The target was CcmA, a protein involved in cell shape determination, from an unclassified member of the Nitrosomonadales; the sequence may cover only one domain.

Target sequence: MAFKRRKKFQLDTLIDEDMIIRGNTTLSGGIRVDGKIYGNLTVLGGEDGTLVMGENGIIKGNVIVHTAIIGGKITGNIKCLDYLEVHPNAVIKGDIVYNLIELHAGAKIDSKIRVFTKAEINKEIKISKIK

The starting design was a 94-residue minibinder: MGKPKKADIEIEVSEEKGKDGKKSKRPYVLRFQADSDDEDVLEPANNLINKLKKVFQKLSKNPPGNPDARKKFIKVVKKSKKKLEKLLEKELKQ

Computed backbone of the complex, before any changes:
Amino acid sequence: MAFKRRKKFQLDTLIDEDMIIRGNTTLSGGIRVDGKIYGNLTVLGGEDGTLVMGENGIIKGNVIVHTAIIGGKITGNIKCLDYLEVHPNAVIKGDIVYNLIELHAGAKIDSKIRVFTKAEINKEIKISKIK
Amino acid sequence: MGKPKKADIEIEVSEEKGKDGKKSKRPYVLRFQADSDDEDVLEPANNLINKLKKVFQKLSKNPPGNPDARKKFIKVVKKSKKKLEKLLEKELKQ
């Protein structure tokens, strides 16, 4: 009856406050973003692709992950296959597609949010594996 | 005949109080999940969550110092959850 939740997040990559990445980023495992990414971010490798954004983090581009915890600003669309948590100071400008959302009061989302269909989830998984 | 409809829609709203009962952090938390193959379930669910999102955005602009505003918000969420559960029962029964 209660919501199921992962016990831990493993972070393998850190984009520190001083770091600016321009271009598309694709990785597996977990990433923490306190800096800036101008480009699309895909974190889908394995079953645990996780994005954690600090309050100062900025992403301008589309984001595809399994799990996201958003404390900063995203301009672009978000596809979050498993779990999306949006913190009070977060600002998201773009459409959100999710499976499970935890929305904290104060979060600012300037567009529509909707639930993945199962067909859409399957399509995203196929794209991440094979072209 | 067709396969039985399956739907798992959960809505939870909680309020976390700060330490010592201070109101400097009053995070209402909305958890929402809809796991269904059925568009007749998903469309109302998406409409509901977007309405609740708008209410949450208003809370960030006008944080409730008024206990009556808090009570009204919680009542709206409870009514919306009840309405959705009723819709689910109707769709699954036939």

All structures here were computed, and every gain or loss in binding was a prediction, with no measurement behind it.

The binder's second strand paired with a target strand, its Y28, L30 and F32 making backbone hydrogen bonds to target A105, L103 and I101. Binder R31 formed a salt bridge with target E102, and binder D37 with target K118. The binder's first helix lay alongside, with N46, N50, K53 and Q57 hydrogen-bonding to the target backbone between I109 and V115, and F56 resting against target L103, H104 and A105.

## Design 1: positions 14 and 46

S14->R in the binder's first strand and N46->D in its first helix together strengthened the modelled interaction. S14 had made no lasting contact, whereas arginine reached target E102 and formed a salt bridge. D46 kept the asparagine's contact with target R114 and its hydrogen bond to the V115 backbone, while placing a negative charge near that arginine. Either change could have helped through charge complementarity. Both were carried forward as the current lead.

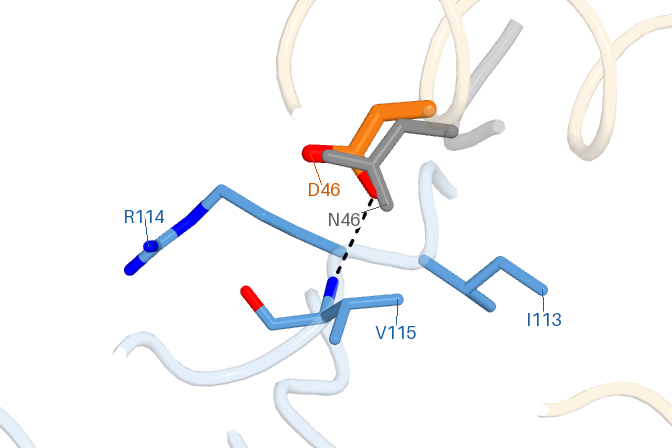
N46->D beside target I113, R114 and V115, with the old side chain in gray, the new one in orange and target residues in blue. Here and below, any dashes link polar atoms that lie close in one sampled model; the description keeps to bonds found in a majority of the models.

## Design 2: positions 30 and 32

With L30->N and F32->K in the second strand, the modelled interaction became far weaker, and the binder could no longer be placed reliably. L30 had lain against target L103 and F32 against target Y98, while their backbones paired with the target strand. Polar replacements probably removed hydrophobic support for that pairing. Neither was kept.

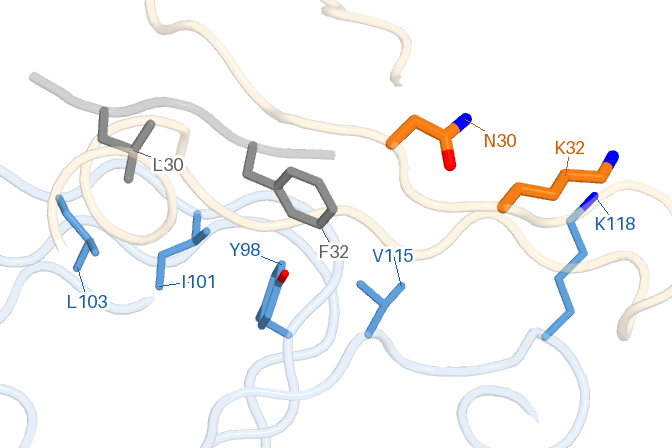
L30->N and F32->K, laid onto the earlier pose, near target Y98, I101 and L103.

## Design 3: position 28

Y28->T, in the same strand, made the modelled interaction stronger. Threonine retained the backbone hydrogen bond to target A105, so the ring was dispensable there. Elsewhere, binder Q33 gained a hydrogen bond to target N99, while binder R26 left target A105 and G106 and the D37 salt bridge lapsed. These shifts do not clearly explain the gain, though threonine's preference for strands may have contributed. This became the current lead.

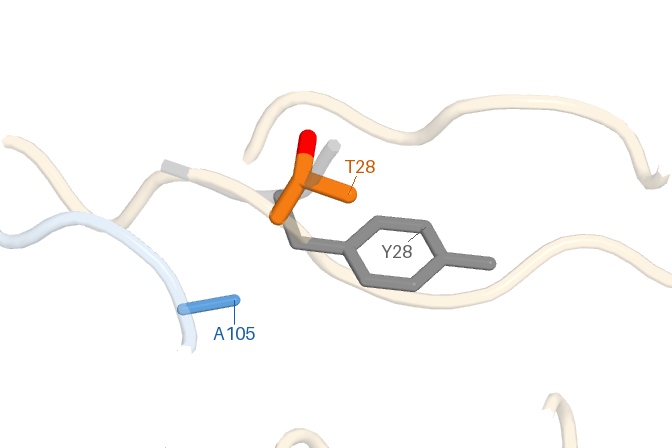
Y28->T next to target A105.

## Design 4: positions 31 and 32

Combining R31->K and F32->H in the second strand left a much weaker modelled interaction, with no trustworthy placement of the binder. R31 had contacted target L100 and paired with E102; lysine preserves the charge but lacks the broad guanidinium group. Histidine is smaller and more polar than the phenylalanine that had met target Y98. Replacing F32 was shared with design 2, which casts suspicion on it without isolating it. Both changes were dropped.

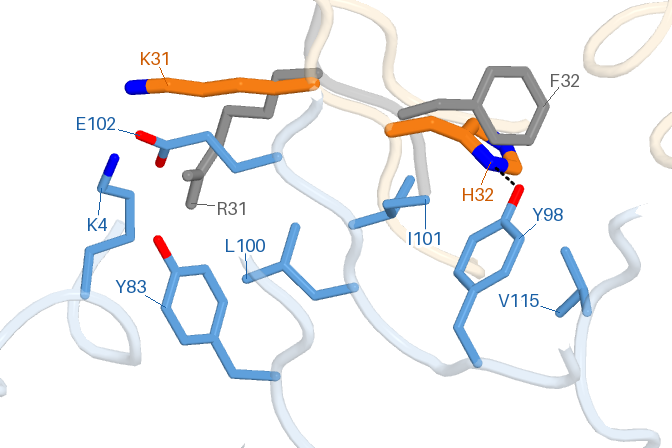
R31->K and F32->H with target Y98, L100, I101 and E102.

## Design 5: positions 8 and 57

The modelled interaction grew stronger with D8->S in the first strand and Q57->M in the first helix. Position 8 had no persistent target contact either way. Q57, by then hydrogen-bonded to the backbone of target A107, gave way to a methionine lying against target K108 and I109, and binder A34 came into contact with target V115. A flexible nonpolar chain plausibly suits the isoleucine and the aliphatic stem of the lysine, although the serine may also have contributed. Both entered the current lead.

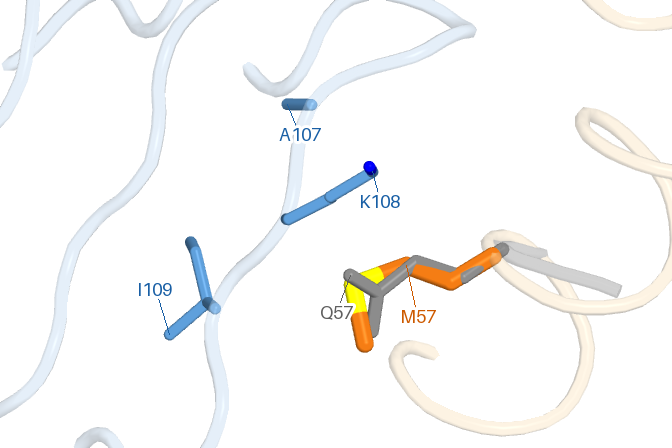
Q57->M beside target A107, K108 and I109.

## Design 6: position 31

R31->V weakened the modelled interaction. Valine still touched target E102 and picked up target F3, but lost the salt bridge and the contact with L100. Favorable as valine is in strands, this site seemed to need arginine's charge and reach, and R31 stayed.

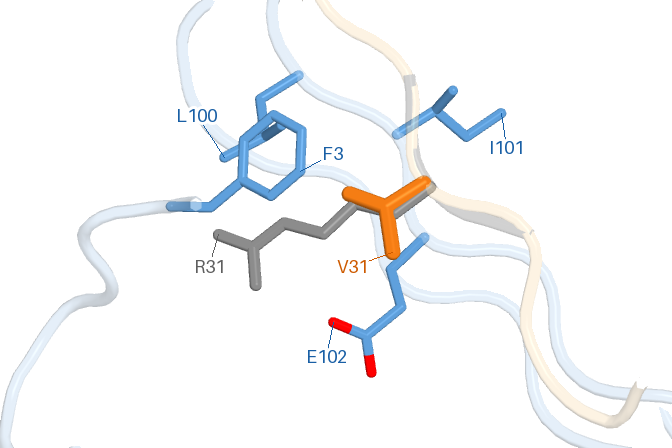
R31->V among target F3, L100 and E102.

## Design 7: position 56

A weaker modelled interaction followed F56->L in the first helix. The ring had spanned target L103, H104 and A105; leucine missed H104, and binder N50 also lost touch with target K112. The smaller side chain probably filled the site less well, and it was not adopted.

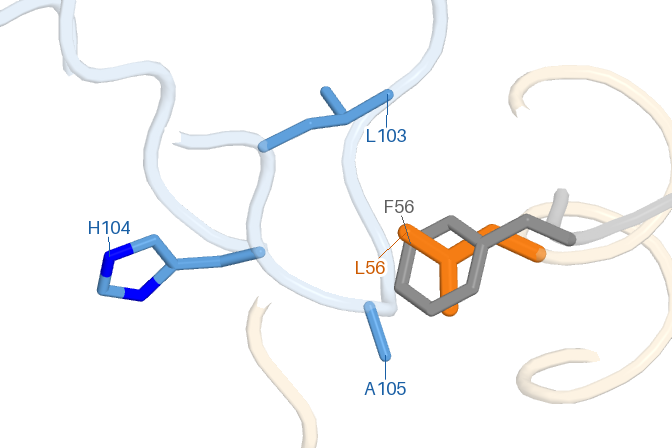
F56->L against target L103, H104 and A105.

## Design 8: position 53

K53->V, in the first helix, left the modelled interaction essentially unchanged. Valine kept the contacts with target L103, I109 and I113 but gave up lysine's hydrogen bonds to the I109 and S111 backbone. Other contacts lapsed too, including binder R14's salt bridge. Nonpolar contact may be what matters most here, or may have offset those losses. The current lead retained K53.

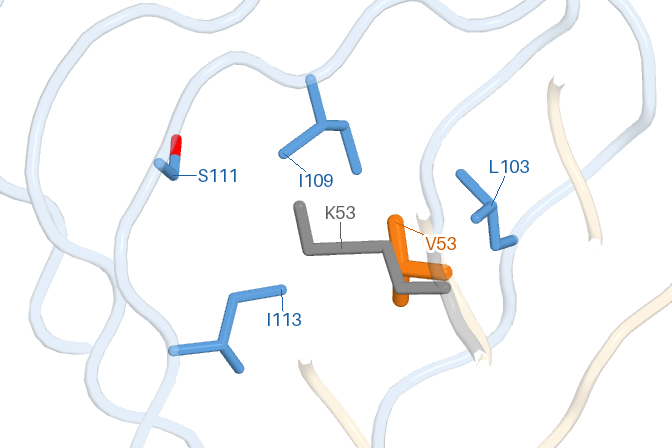
K53->V with target L103, I109, S111 and I113.

## Design 9: positions 37 and 56

Pairing D37->E, in the loop after the second strand, with F56->L gave a weaker modelled interaction. The longer glutamate touched target K118 without forming aspartate's salt bridge, and leucine again missed target H104. Since F56->L was unfavorable alone, the glutamate's own effect remained uncertain. Neither was retained.

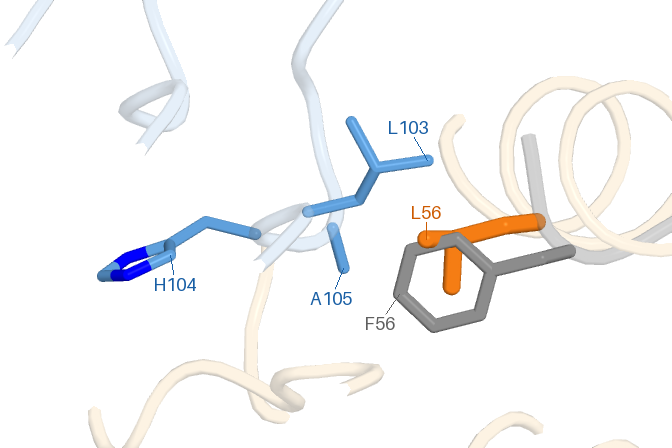
F56->L, from the paired change, near target L103, H104 and A105.

## Design 10: positions 42 and 53

L42->M and K53->R, both in the first helix, made the modelled interaction weaker. Leucine had only grazed target V115 and T117, whereas methionine settled against V115. Arginine reproduced lysine's contacts and backbone hydrogen bonds. However, binder A34, D37 and M57 lost their respective contacts with target V115, K118 and K108, suggesting that the larger pair disturbed the fit. The current lead stood.

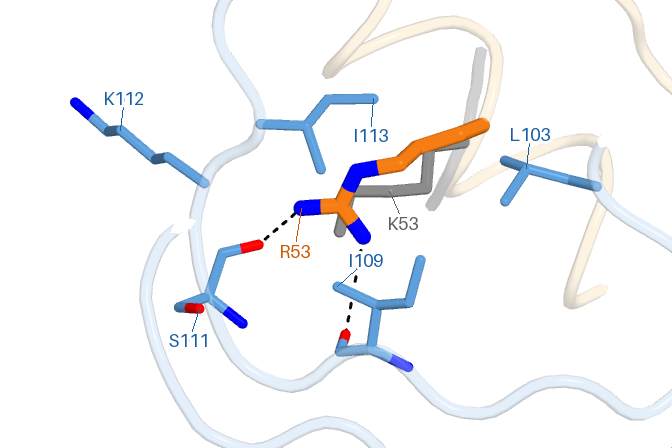
K53->R beside target L103, I109, S111 and I113.

## Design 11: positions 46 and 61

The modelled interaction weakened when D46->V and K61->S were made in the first helix. Valine stayed against target R114, but lacked the negative charge and lost the hydrogen bond to the V115 backbone. Serine removed a like-charge approach to target K108, which would ordinarily be helpful. The loss at position 46 was therefore the likelier cause, and both were discarded.

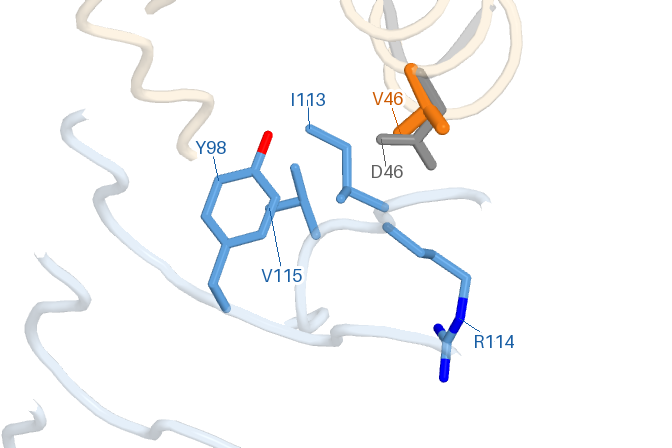
D46->V near target I113, R114 and V115.

## Design 12: position 16

E16->A, in the first strand, produced a far weaker modelled interaction. Neither residue made sustained contact with the target, so the contacts do not explain this. The glutamate may have supported the binder's own structure, and it stayed in place.

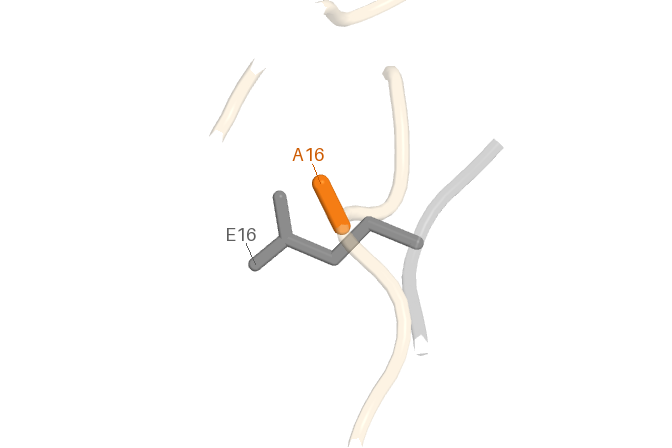
E16->A, with no target residue close enough to be drawn.

## Design 13: position 2

G2->S, near the binder's N terminus, made no appreciable difference to the modelled interaction. Neither glycine nor serine engaged the target from this loop, and the change was not carried forward.

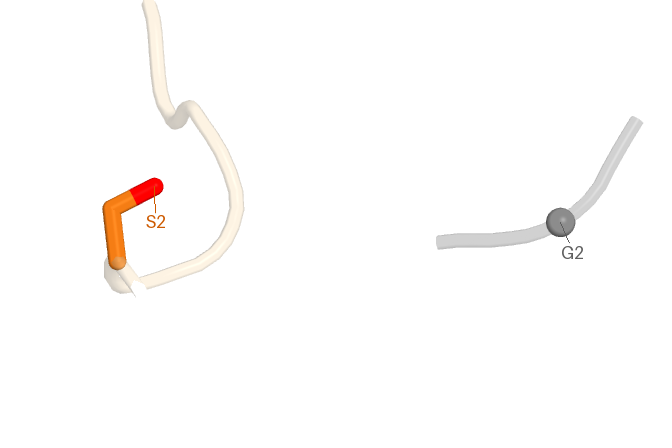
G2->S, with the old binder laid onto the new pose and no target residue near enough to show.

## Design 14: position 42

On its own, L42->M weakened the modelled interaction. As in design 10, methionine pressed more closely against target V115 than leucine had, while binder A34 lost that same valine. It may simply have traded one contact for a less useful one. L42 was kept, and this result meant that K53->R need not have caused the earlier decline.

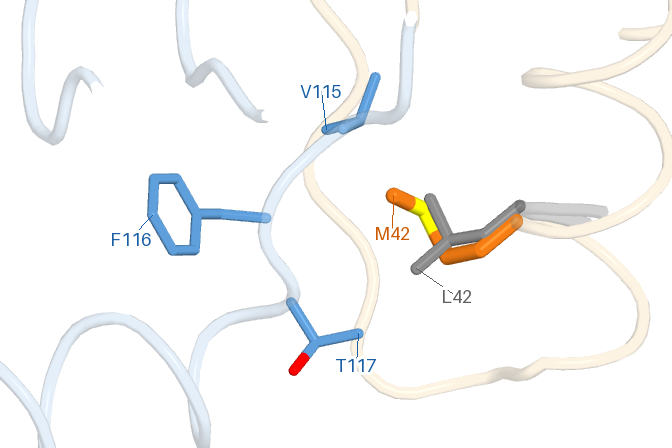
L42->M beside target V115, F116 and T117.

## Design 15: positions 56 and 73

F56->L together with F73->L, in the second helix, made the modelled interaction much weaker. L56 again missed target H104, binder A34 lost target V115, and binder R14 approached the like-charged target R5. Position 73 had no regular target contact before or after. The drop exceeded that from F56->L alone, suggesting that F73 helped support the binder's fold. Both phenylalanines remained.

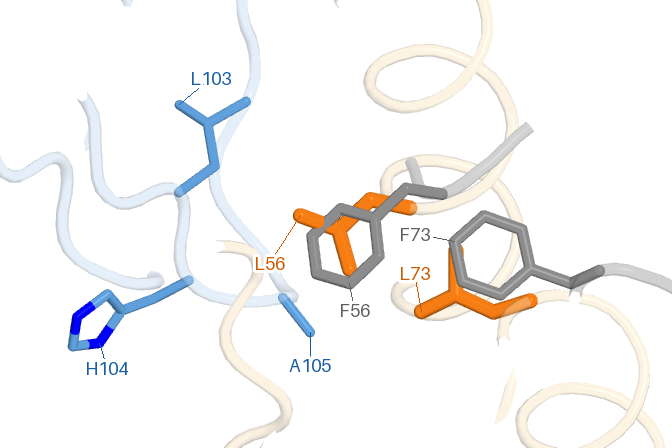
F56->L, made alongside F73->L, with target L103, H104 and A105.

## Design 16: position 46

D46->W resulted in a weaker modelled interaction. Tryptophan lay against target R114 and V115 and preserved the hydrogen bond to the V115 backbone, but binder R14 lost its salt bridge to target E102. As with valine, the negative charge beside target R114 was gone, and extra bulk apparently could not replace it. Aspartate was retained.

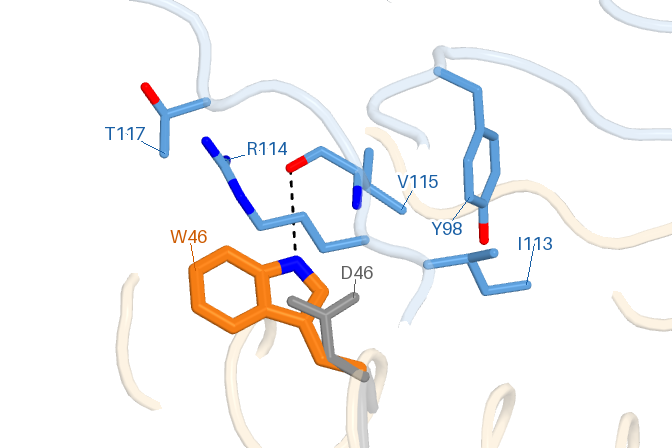
D46->W against target I113, R114 and V115.

## Design 17: positions 31 and 33

With R31->L and Q33->N in the second strand, the modelled interaction weakened sharply. Leucine touched target F3 and E102 but lost L100 and the salt bridge; the shorter asparagine kept target L100 and added F3. Binder R14 also lost its bridge, leaving target E102 without either arginine partner, and binder K53 lost target L103. Unpairing E102 probably mattered, though the asparagine's share was unknown. Neither change was adopted.

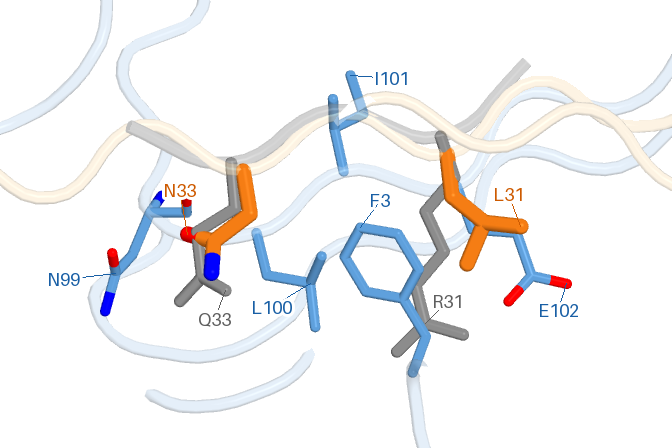
R31->L and Q33->N among target F3, L100 and E102.

## The resulting binder

Design 5 was the best overall, carrying D8->S, S14->R, Y28->T, N46->D and Q57->M. Its modelled interaction was far stronger than that of the starting design, and its interface was predicted with confidence.

Final sequence: MGKPKKASIEIEVREEKGKDGKKSKRPTVLRFQADSDDEDVLEPADNLINKLKKVFMKLSKNPPGNPDARKKFIKVVKKSKKKLEKLLEKELKQ

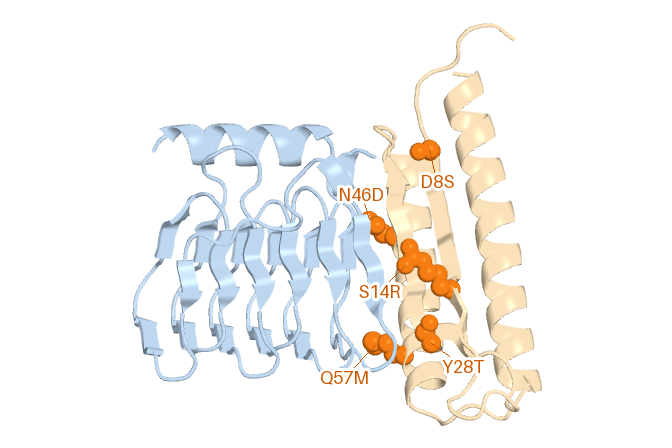
The final complex, with the target in pale blue, the binder in pale orange and side chains that differ from the start as orange spheres.

## What the target wants

The predictions favored a binder strand pairing with target I101, L103 and A105, with hydrophobic L30 and F32 against target L103 and Y98, and threonine over tyrosine at position 28. They favored arginine at binder position 31, probably helped by R14, to meet target E102. Binder D35 and D37 supplied acidic partners for target K118.

Along the binder's helix, the preferred pattern was a small acidic residue at 46 beside target R114, an aromatic ring at 56 across target L103 to A105, and methionine at 57 against target K108 and I109, though methionine was never tested alone. Position 53 accepted lysine or valine against target L103, I109 and I113.

The predictions argued against polar replacements at binder positions 30 and 32, seen only in paired changes, and against nonpolar residues at 31 or 46, leucine at 56 and methionine at 42. They also favored preserving binder E16 and probably F73, even though neither made steady contact with the target.